User: The target is an SH3b domain-containing protein from Burkholderiaceae, possibly just one domain of it, and the binder is a 90-residue minibinder. What is the site like?

Target sequence: MSVAAQIVVAAQTAAANSVPIQRTVSDGPFTVVAGGLGSGETVTMQVQDASGNWQNVPSAIAPQLGSTVPALVMAYPGIFRFAKTATAAAVGVVLYSI

Starting binder: SQADQQRFYRRFKRKALEEIIREAKRRGKRMRDLTEEDAAEIVELILRGFEFDSDDERSFYRIMLRENFSQFVDAAERLERELRRRGLYQ

Modelled complex:
Amino acid sequence: MSVAAQIVVAAQTAAANSVPIQRTVSDGPFTVVAGGLGSGETVTMQVQDASGNWQNVPSAIAPQLGSTVPALVMAYPGIFRFAKTATAAAVGVVLYSI
Amino acid sequence: SQADQQRFYRRFKRKALEEIIREAKRRGKRMRDLTEEDAAEIVELILRGFEFDSDDERSFYRIMLRENFSQFVDAAERLERELRRRGLYQ
């Protein structure tokens, strides 16, 4: 068994959204990491609704990644993406899964 | 904490699967034959069994179950087969 790493946002200073990532009920947990976020810079987990629109996952469920909390572990099914703000340093978003 | 959230989801998922199995039997249907109306009712039954910290959390769980109901059914079918293999269900 090995951990797969997927760059879902290439390291960059621009604001960017990841590609859609589908997780199923049978998928195991995944970890999302965004190292190097500065003050006020975030990565937000979003979920696609039935109309195809993107909604923020409630912060109680999926806190924003930030300079003090750069990683998030999730196991929920759904179609997700990660929305990165503009950042001073080049910051990417990497998803780790088994 | 993230650990608390993941522990809650694992407990919720197991109960959701068990409720789907139970409700399909009660309705005299195979799980794959549950209608949209059946699904709506079963989702509300599952949610009733849990205390959520907020309405936003409850709404997220409702949407998650509703939007992925067929996948939860698939998982419930796997759980039922495993329980039968262990002699815990007929």

Reply: It is a largely nonpolar surface of strands and loops, including target V25, V47, P58, I61, Y76 and P77. The binder meets it with helices 1 and 3. Every structure and binding outcome here is a computed prediction, not a measurement.

User: What does mutating the binder's Y to L at position 9 do?

Reply: Predicted affinity is far lower. In helix 1, Y9 lies against target A75, Y76 and P77, whereas the variant cannot be placed reliably on the target. Leucine probably cannot replace the ring's broad surface.

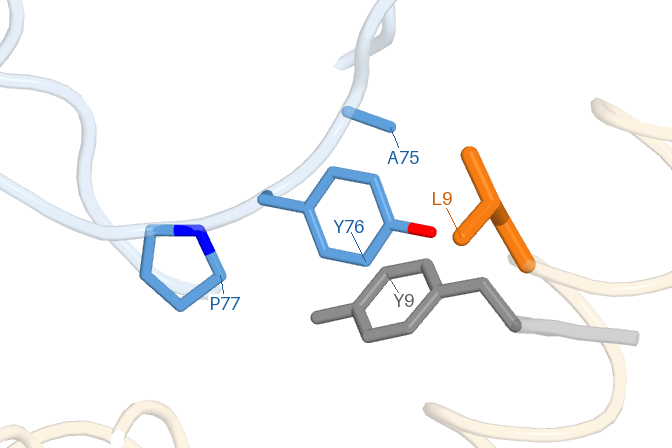
Y to L at position 9 beside target A75, Y76 and P77, with the old side chain gray, the new orange and the target blue. The close-ups each come from a single predicted structure, whose polar contacts are dashed; the text goes by what most predictions agree on, which may be fewer bonds.

User: What about D to N at position 4 with R to E at position 78?

Reply: Predicted affinity is essentially unchanged. Position 4 stays clear of the target, and binder R78 only grazes target S26, so its loss seems to cost little.

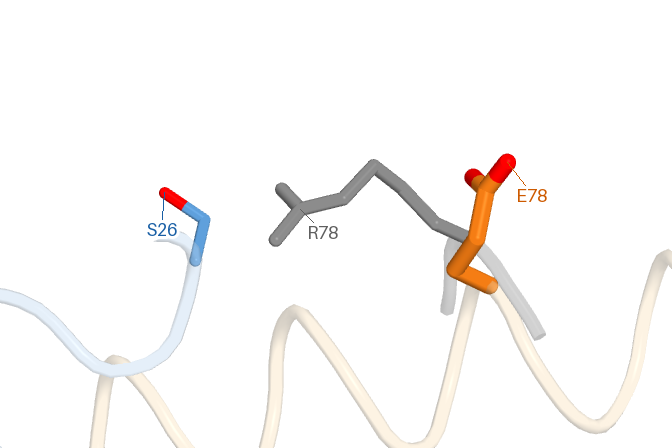
R to E at position 78, near target S26.

User: And R to S at position 86?

Reply: The variant matches the parent in predicted affinity. Neither side chain engages the target from this end of helix 3, though binder Q5 loses its hydrogen bond to target Y76.

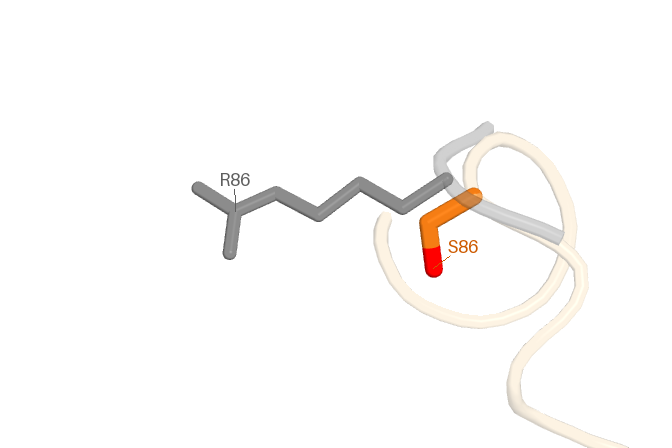
R to S at position 86, with no target residue close enough to draw.

User: How about M to K at position 64 with Q to H at position 71?

Reply: Predicted affinity is much lower. In the parent's helix 3, M64 covers target Y76 and P77, while Q71 touches target T24 and V25 and hydrogen-bonds to the V25 backbone. The variant has no dependable binding arrangement. Burying lysine's charge could be costly, but either mutation may be responsible.

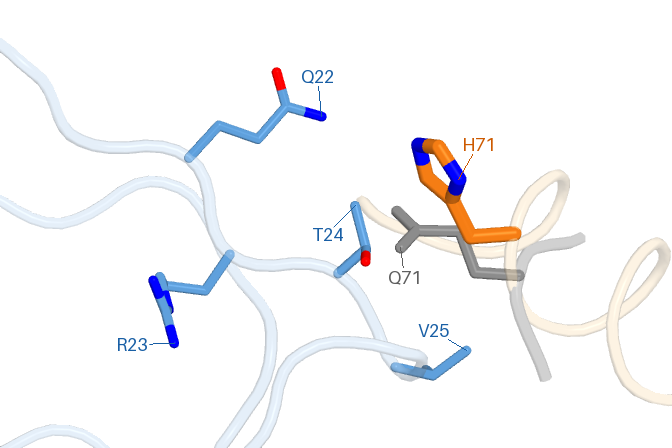
Q to H at position 71, beside target Q22 through V25.

User: And Q to D at position 71 with R to L at position 78?

Reply: Predicted affinity is higher, making this the new parent. Binder D71 keeps touching target T24 and V25 without the hydrogen bond, and L78 makes no lasting contact. Binder F60 gains target V47 and F80, while helix 1 loses hydrogen bonds to the target backbone. The binder may settle differently, but neither mutation can be credited alone.

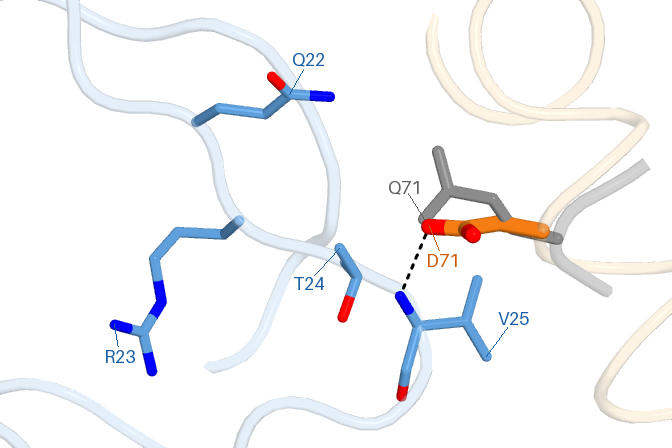
Q to D at position 71, beside target Q22 through V25.

User: What of Q to Y at position 5 with Q to I at position 6?

Reply: Predicted affinity hardly moves. Binder Y5 adds target A60 to the existing I61 contact, and I6 rests on target V73 and A75, where glutamine only brushes V73. This extra nonpolar contact brings no evident benefit.

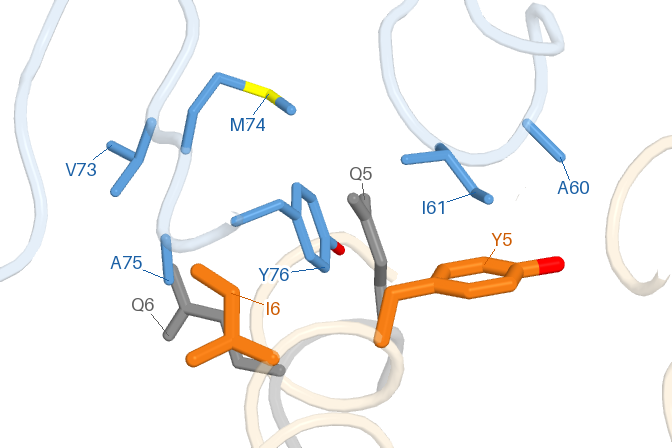
Q to Y at position 5 and Q to I at position 6, near target A60, I61 and V73 through Y76.

User: What happens with E to M at position 67?

Reply: This gives higher predicted affinity and becomes the parent. Binder E67 touches target A50, while M67 reaches both A50 and D49. Methionine plausibly helps by adding nonpolar surface and removing a negative charge near that aspartate.

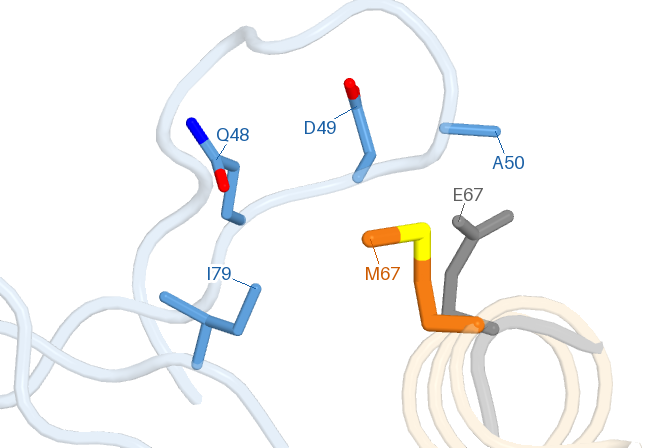
E to M at position 67, beside target Q48, D49, A50 and I79.

User: And E to A at position 57?

Reply: There is no real change in predicted affinity. Binder E57 leans on target P58 and I61, which alanine scarcely reaches, so that contact appears dispensable.

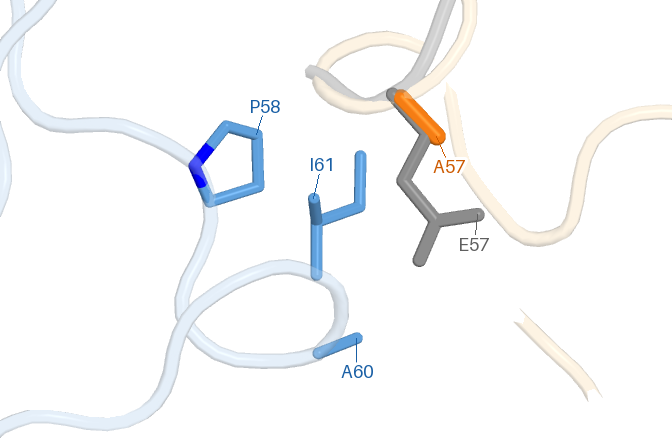
E to A at position 57, beside target P58, A60 and I61.

User: How do F to Y at position 60 and M to I at position 64 fare together?

Reply: Predicted affinity is lower. Binder F60 nestles among target V47, V57, P58, I61, Y76 and F80, and tyrosine keeps all but F80. Binder I64 retains target P77 but loses Y76, although binder Y61 gains a hydrogen bond there. The hydroxyl may suit the nonpolar patch poorly, or isoleucine may lack reach; this variant cannot separate the two.

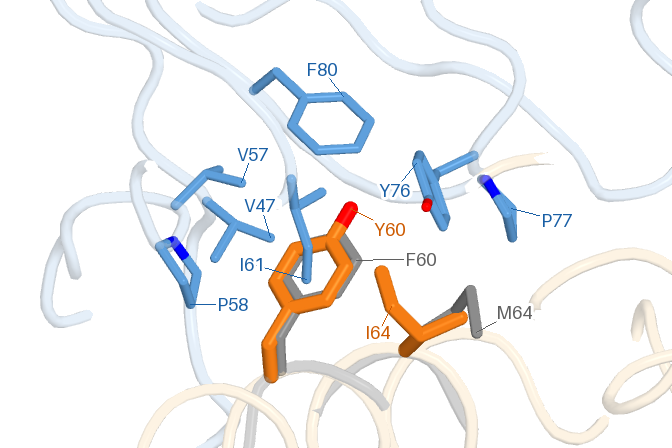
F to Y at position 60 and M to I at position 64, among target V47, I61, Y76, P77 and F80.

User: What about E to H at position 57?

Reply: Predicted affinity stays level. Histidine keeps target I61 and lets go of P58, again suggesting a tolerant position.

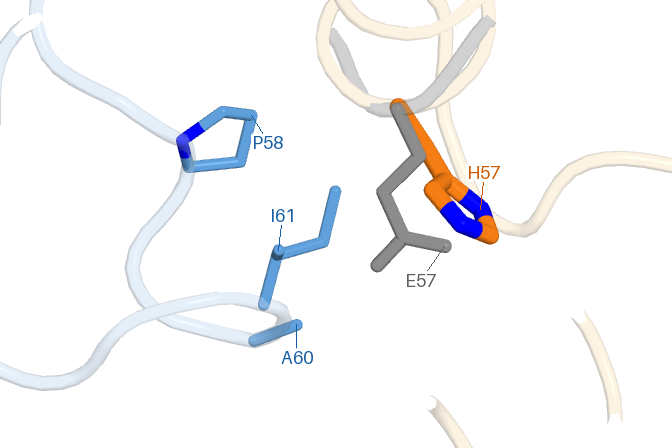
E to H at position 57, beside target P58, A60 and I61.

User: And Q to G at position 6?

Reply: Predicted affinity is about the same. Binder Q6 only skims target V73 through Y76, so glycine apparently gives up little, even with binder K13 also leaving target V25.

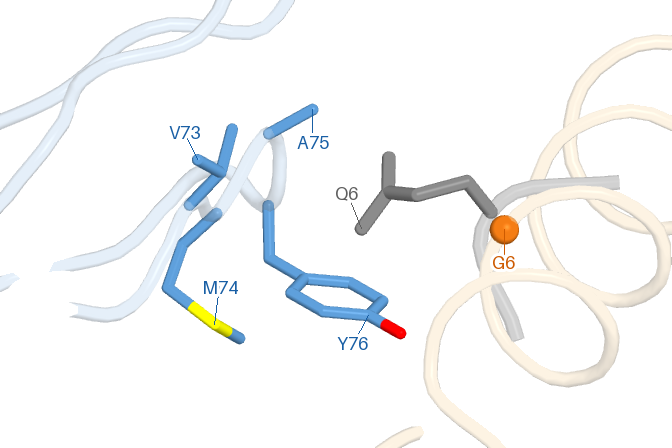
Q to G at position 6, near target V73 through Y76.

User: What does N to L at position 68 do?

Reply: It leaves predicted affinity about where it is. Leucine keeps asparagine's contact with target P77 and extends to G78, to no apparent advantage.

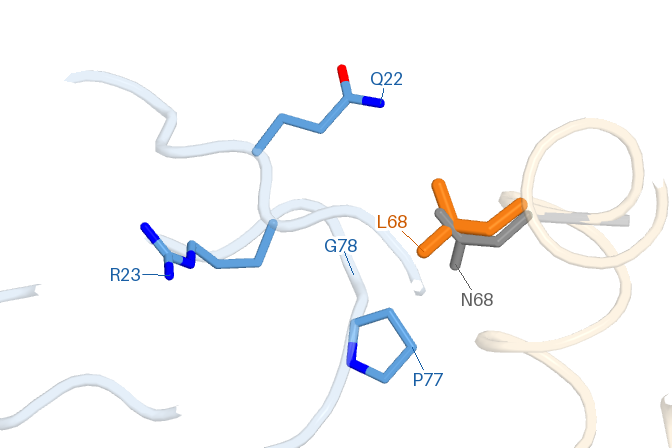
N to L at position 68, near target R23, P77 and G78.

User: And F to M at position 72?

Reply: Lower predicted affinity results. Binder F72 spans target V25 and P77, while methionine touches only V25. Binder K13 also loses V25, though Y61 gains a hydrogen bond to target Y76. The rigid ring probably bridges the two loops better.

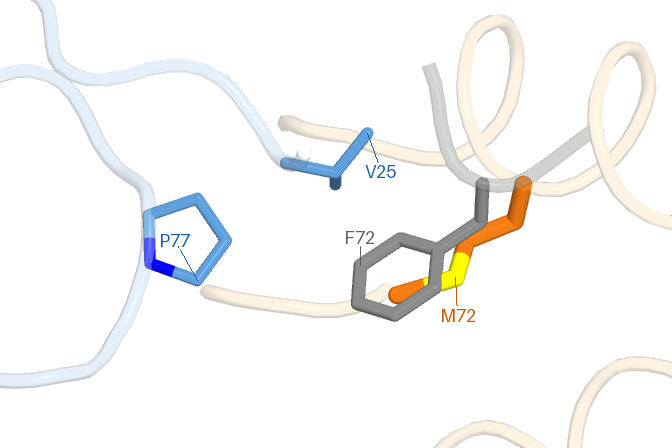
F to M at position 72, beside target V25 and P77.

User: How about D to W at position 71?

Reply: Predicted affinity is far lower. Tryptophan touches target Q22 and T24 as well as aspartate's partner V25, so more contact is no guarantee of a gain. A bulky, mostly nonpolar ring may fit this loop poorly.

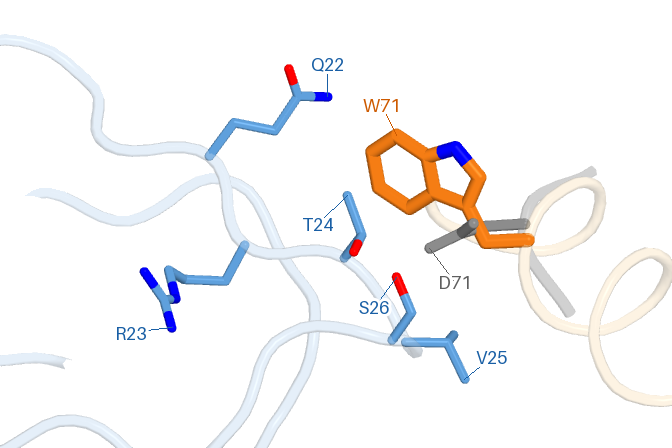
D to W at position 71, beside target Q22 through S26.

User: What of N to T at position 68?

Reply: Predicted affinity is higher, and this variant takes over as the parent. Both side chains touch target P77, and binder K13 loses its hydrogen bond to the target V25 backbone, so the contacts do not explain the gain. Since leucine makes no difference, threonine's compact shape may matter more than added hydrophobicity.

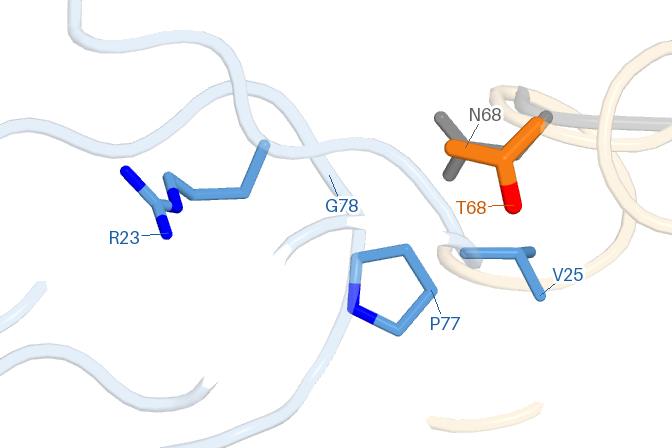
N to T at position 68, near target R23, V25, P77 and G78.

User: And Y to L at position 61 with M to I at position 67?

Reply: Predicted affinity holds steady. Binder position 61 trades target I61 for Y76, and position 67 trades target D49 and A50 for I79. Binder Q5 swaps its packing for hydrogen bonds to the target backbone. The exchanges seem to balance.

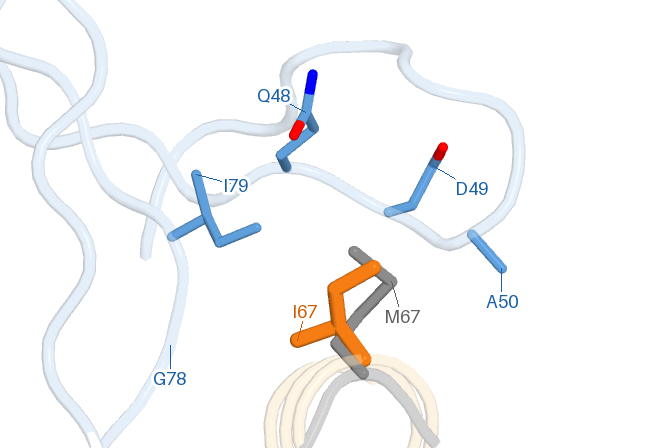
M to I at position 67, near target D49, A50 and I79.

User: What about E to A at position 57 with I to L at position 63?

Reply: Little changes in predicted affinity. Alanine again largely withdraws from target P58 and I61, while leucine preserves isoleucine's contacts with target V47 and D49, as suits a conservative swap.

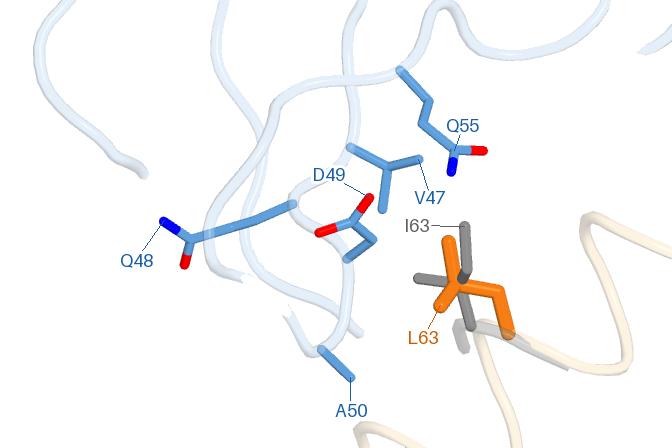
I to L at position 63, beside target V47, D49 and Q55.

User: And Y to L at position 61 alone?

Reply: Predicted affinity is comparable to the parent's. Leucine again moves from target I61 to Y76, so the ring seems optional. This also suggests that isoleucine at position 67 is tolerated in its own right.

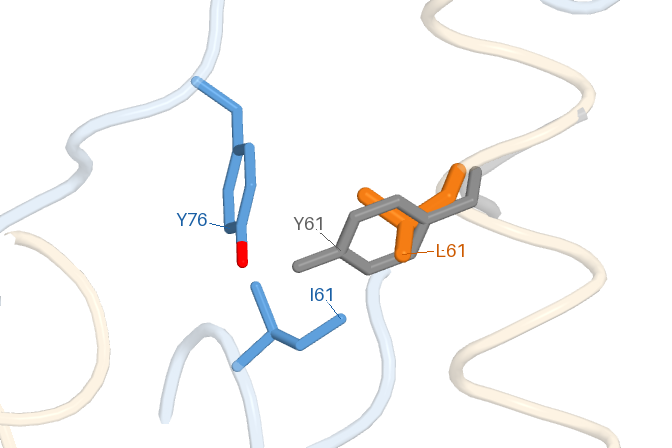
Y to L at position 61, beside target I61 and Y76.

User: What happens with D to L at position 71?

Reply: The variant has much lower predicted affinity. Leucine touches target T24 and V25 just as aspartate does, and binder K13 regains its hydrogen bond to V25, so the contacts leave the drop unexplained. Together with tryptophan, it suggests that this position prefers a small polar or acidic side chain.

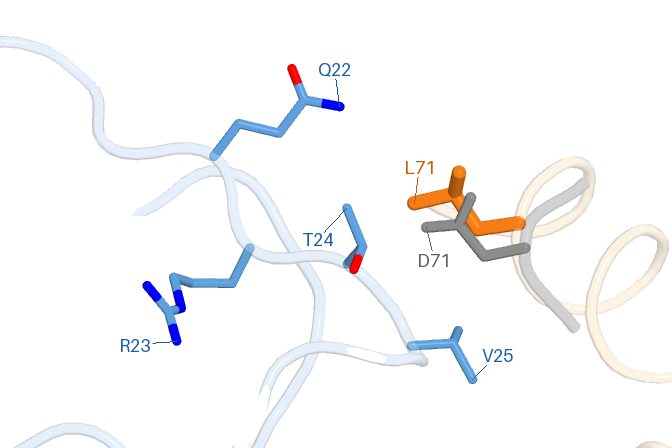
D to L at position 71, beside target Q22 through V25.

User: Which design is best overall?

Reply: The current parent, whose predicted affinity is far higher than the starting binder's. It carries E to M at position 67, N to T at position 68, Q to D at position 71 and R to L at position 78.

Final binder: SQADQQRFYRRFKRKALEEIIREAKRRGKRMRDLTEEDAAEIVELILRGFEFDSDDERSFYRIMLRMTFSDFVDAAELLERELRRRGLYQ

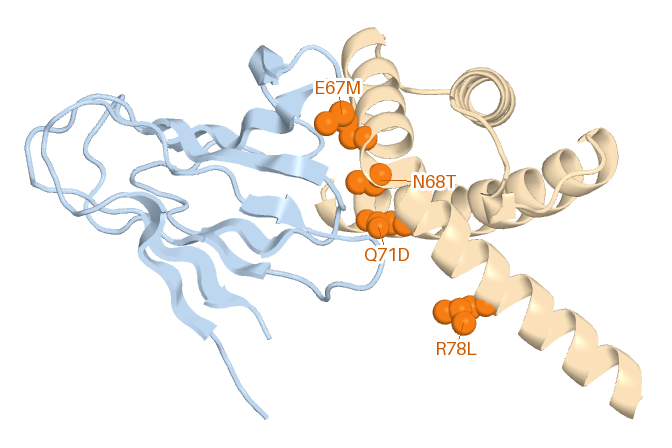
The final complex, with the target pale blue, the binder pale orange and side chains that differ from the start as orange spheres.

User: So what does this target want from a binder?

Reply: The predictions favor a nonpolar core around target Y76 and P77, with aromatic binder residues Y9 and F72. Binder F60, in the patch around target V47, I61 and F80, and M64 also look worth keeping, though neither is mutated alone.

Around that core, they favor methionine or isoleucine over glutamate at binder position 67, threonine at 68 against target P77, and a small polar residue such as aspartate at 71 beside target T24 and V25. Binder positions 5, 6, 57, 61 and 63 accept the substitutions tried.

They argue against replacing the rings at binder positions 9 and 72 with aliphatic side chains, disturbing 60 and 64 together, pairing lysine at 64 with histidine at 71, and putting leucine or tryptophan at 71.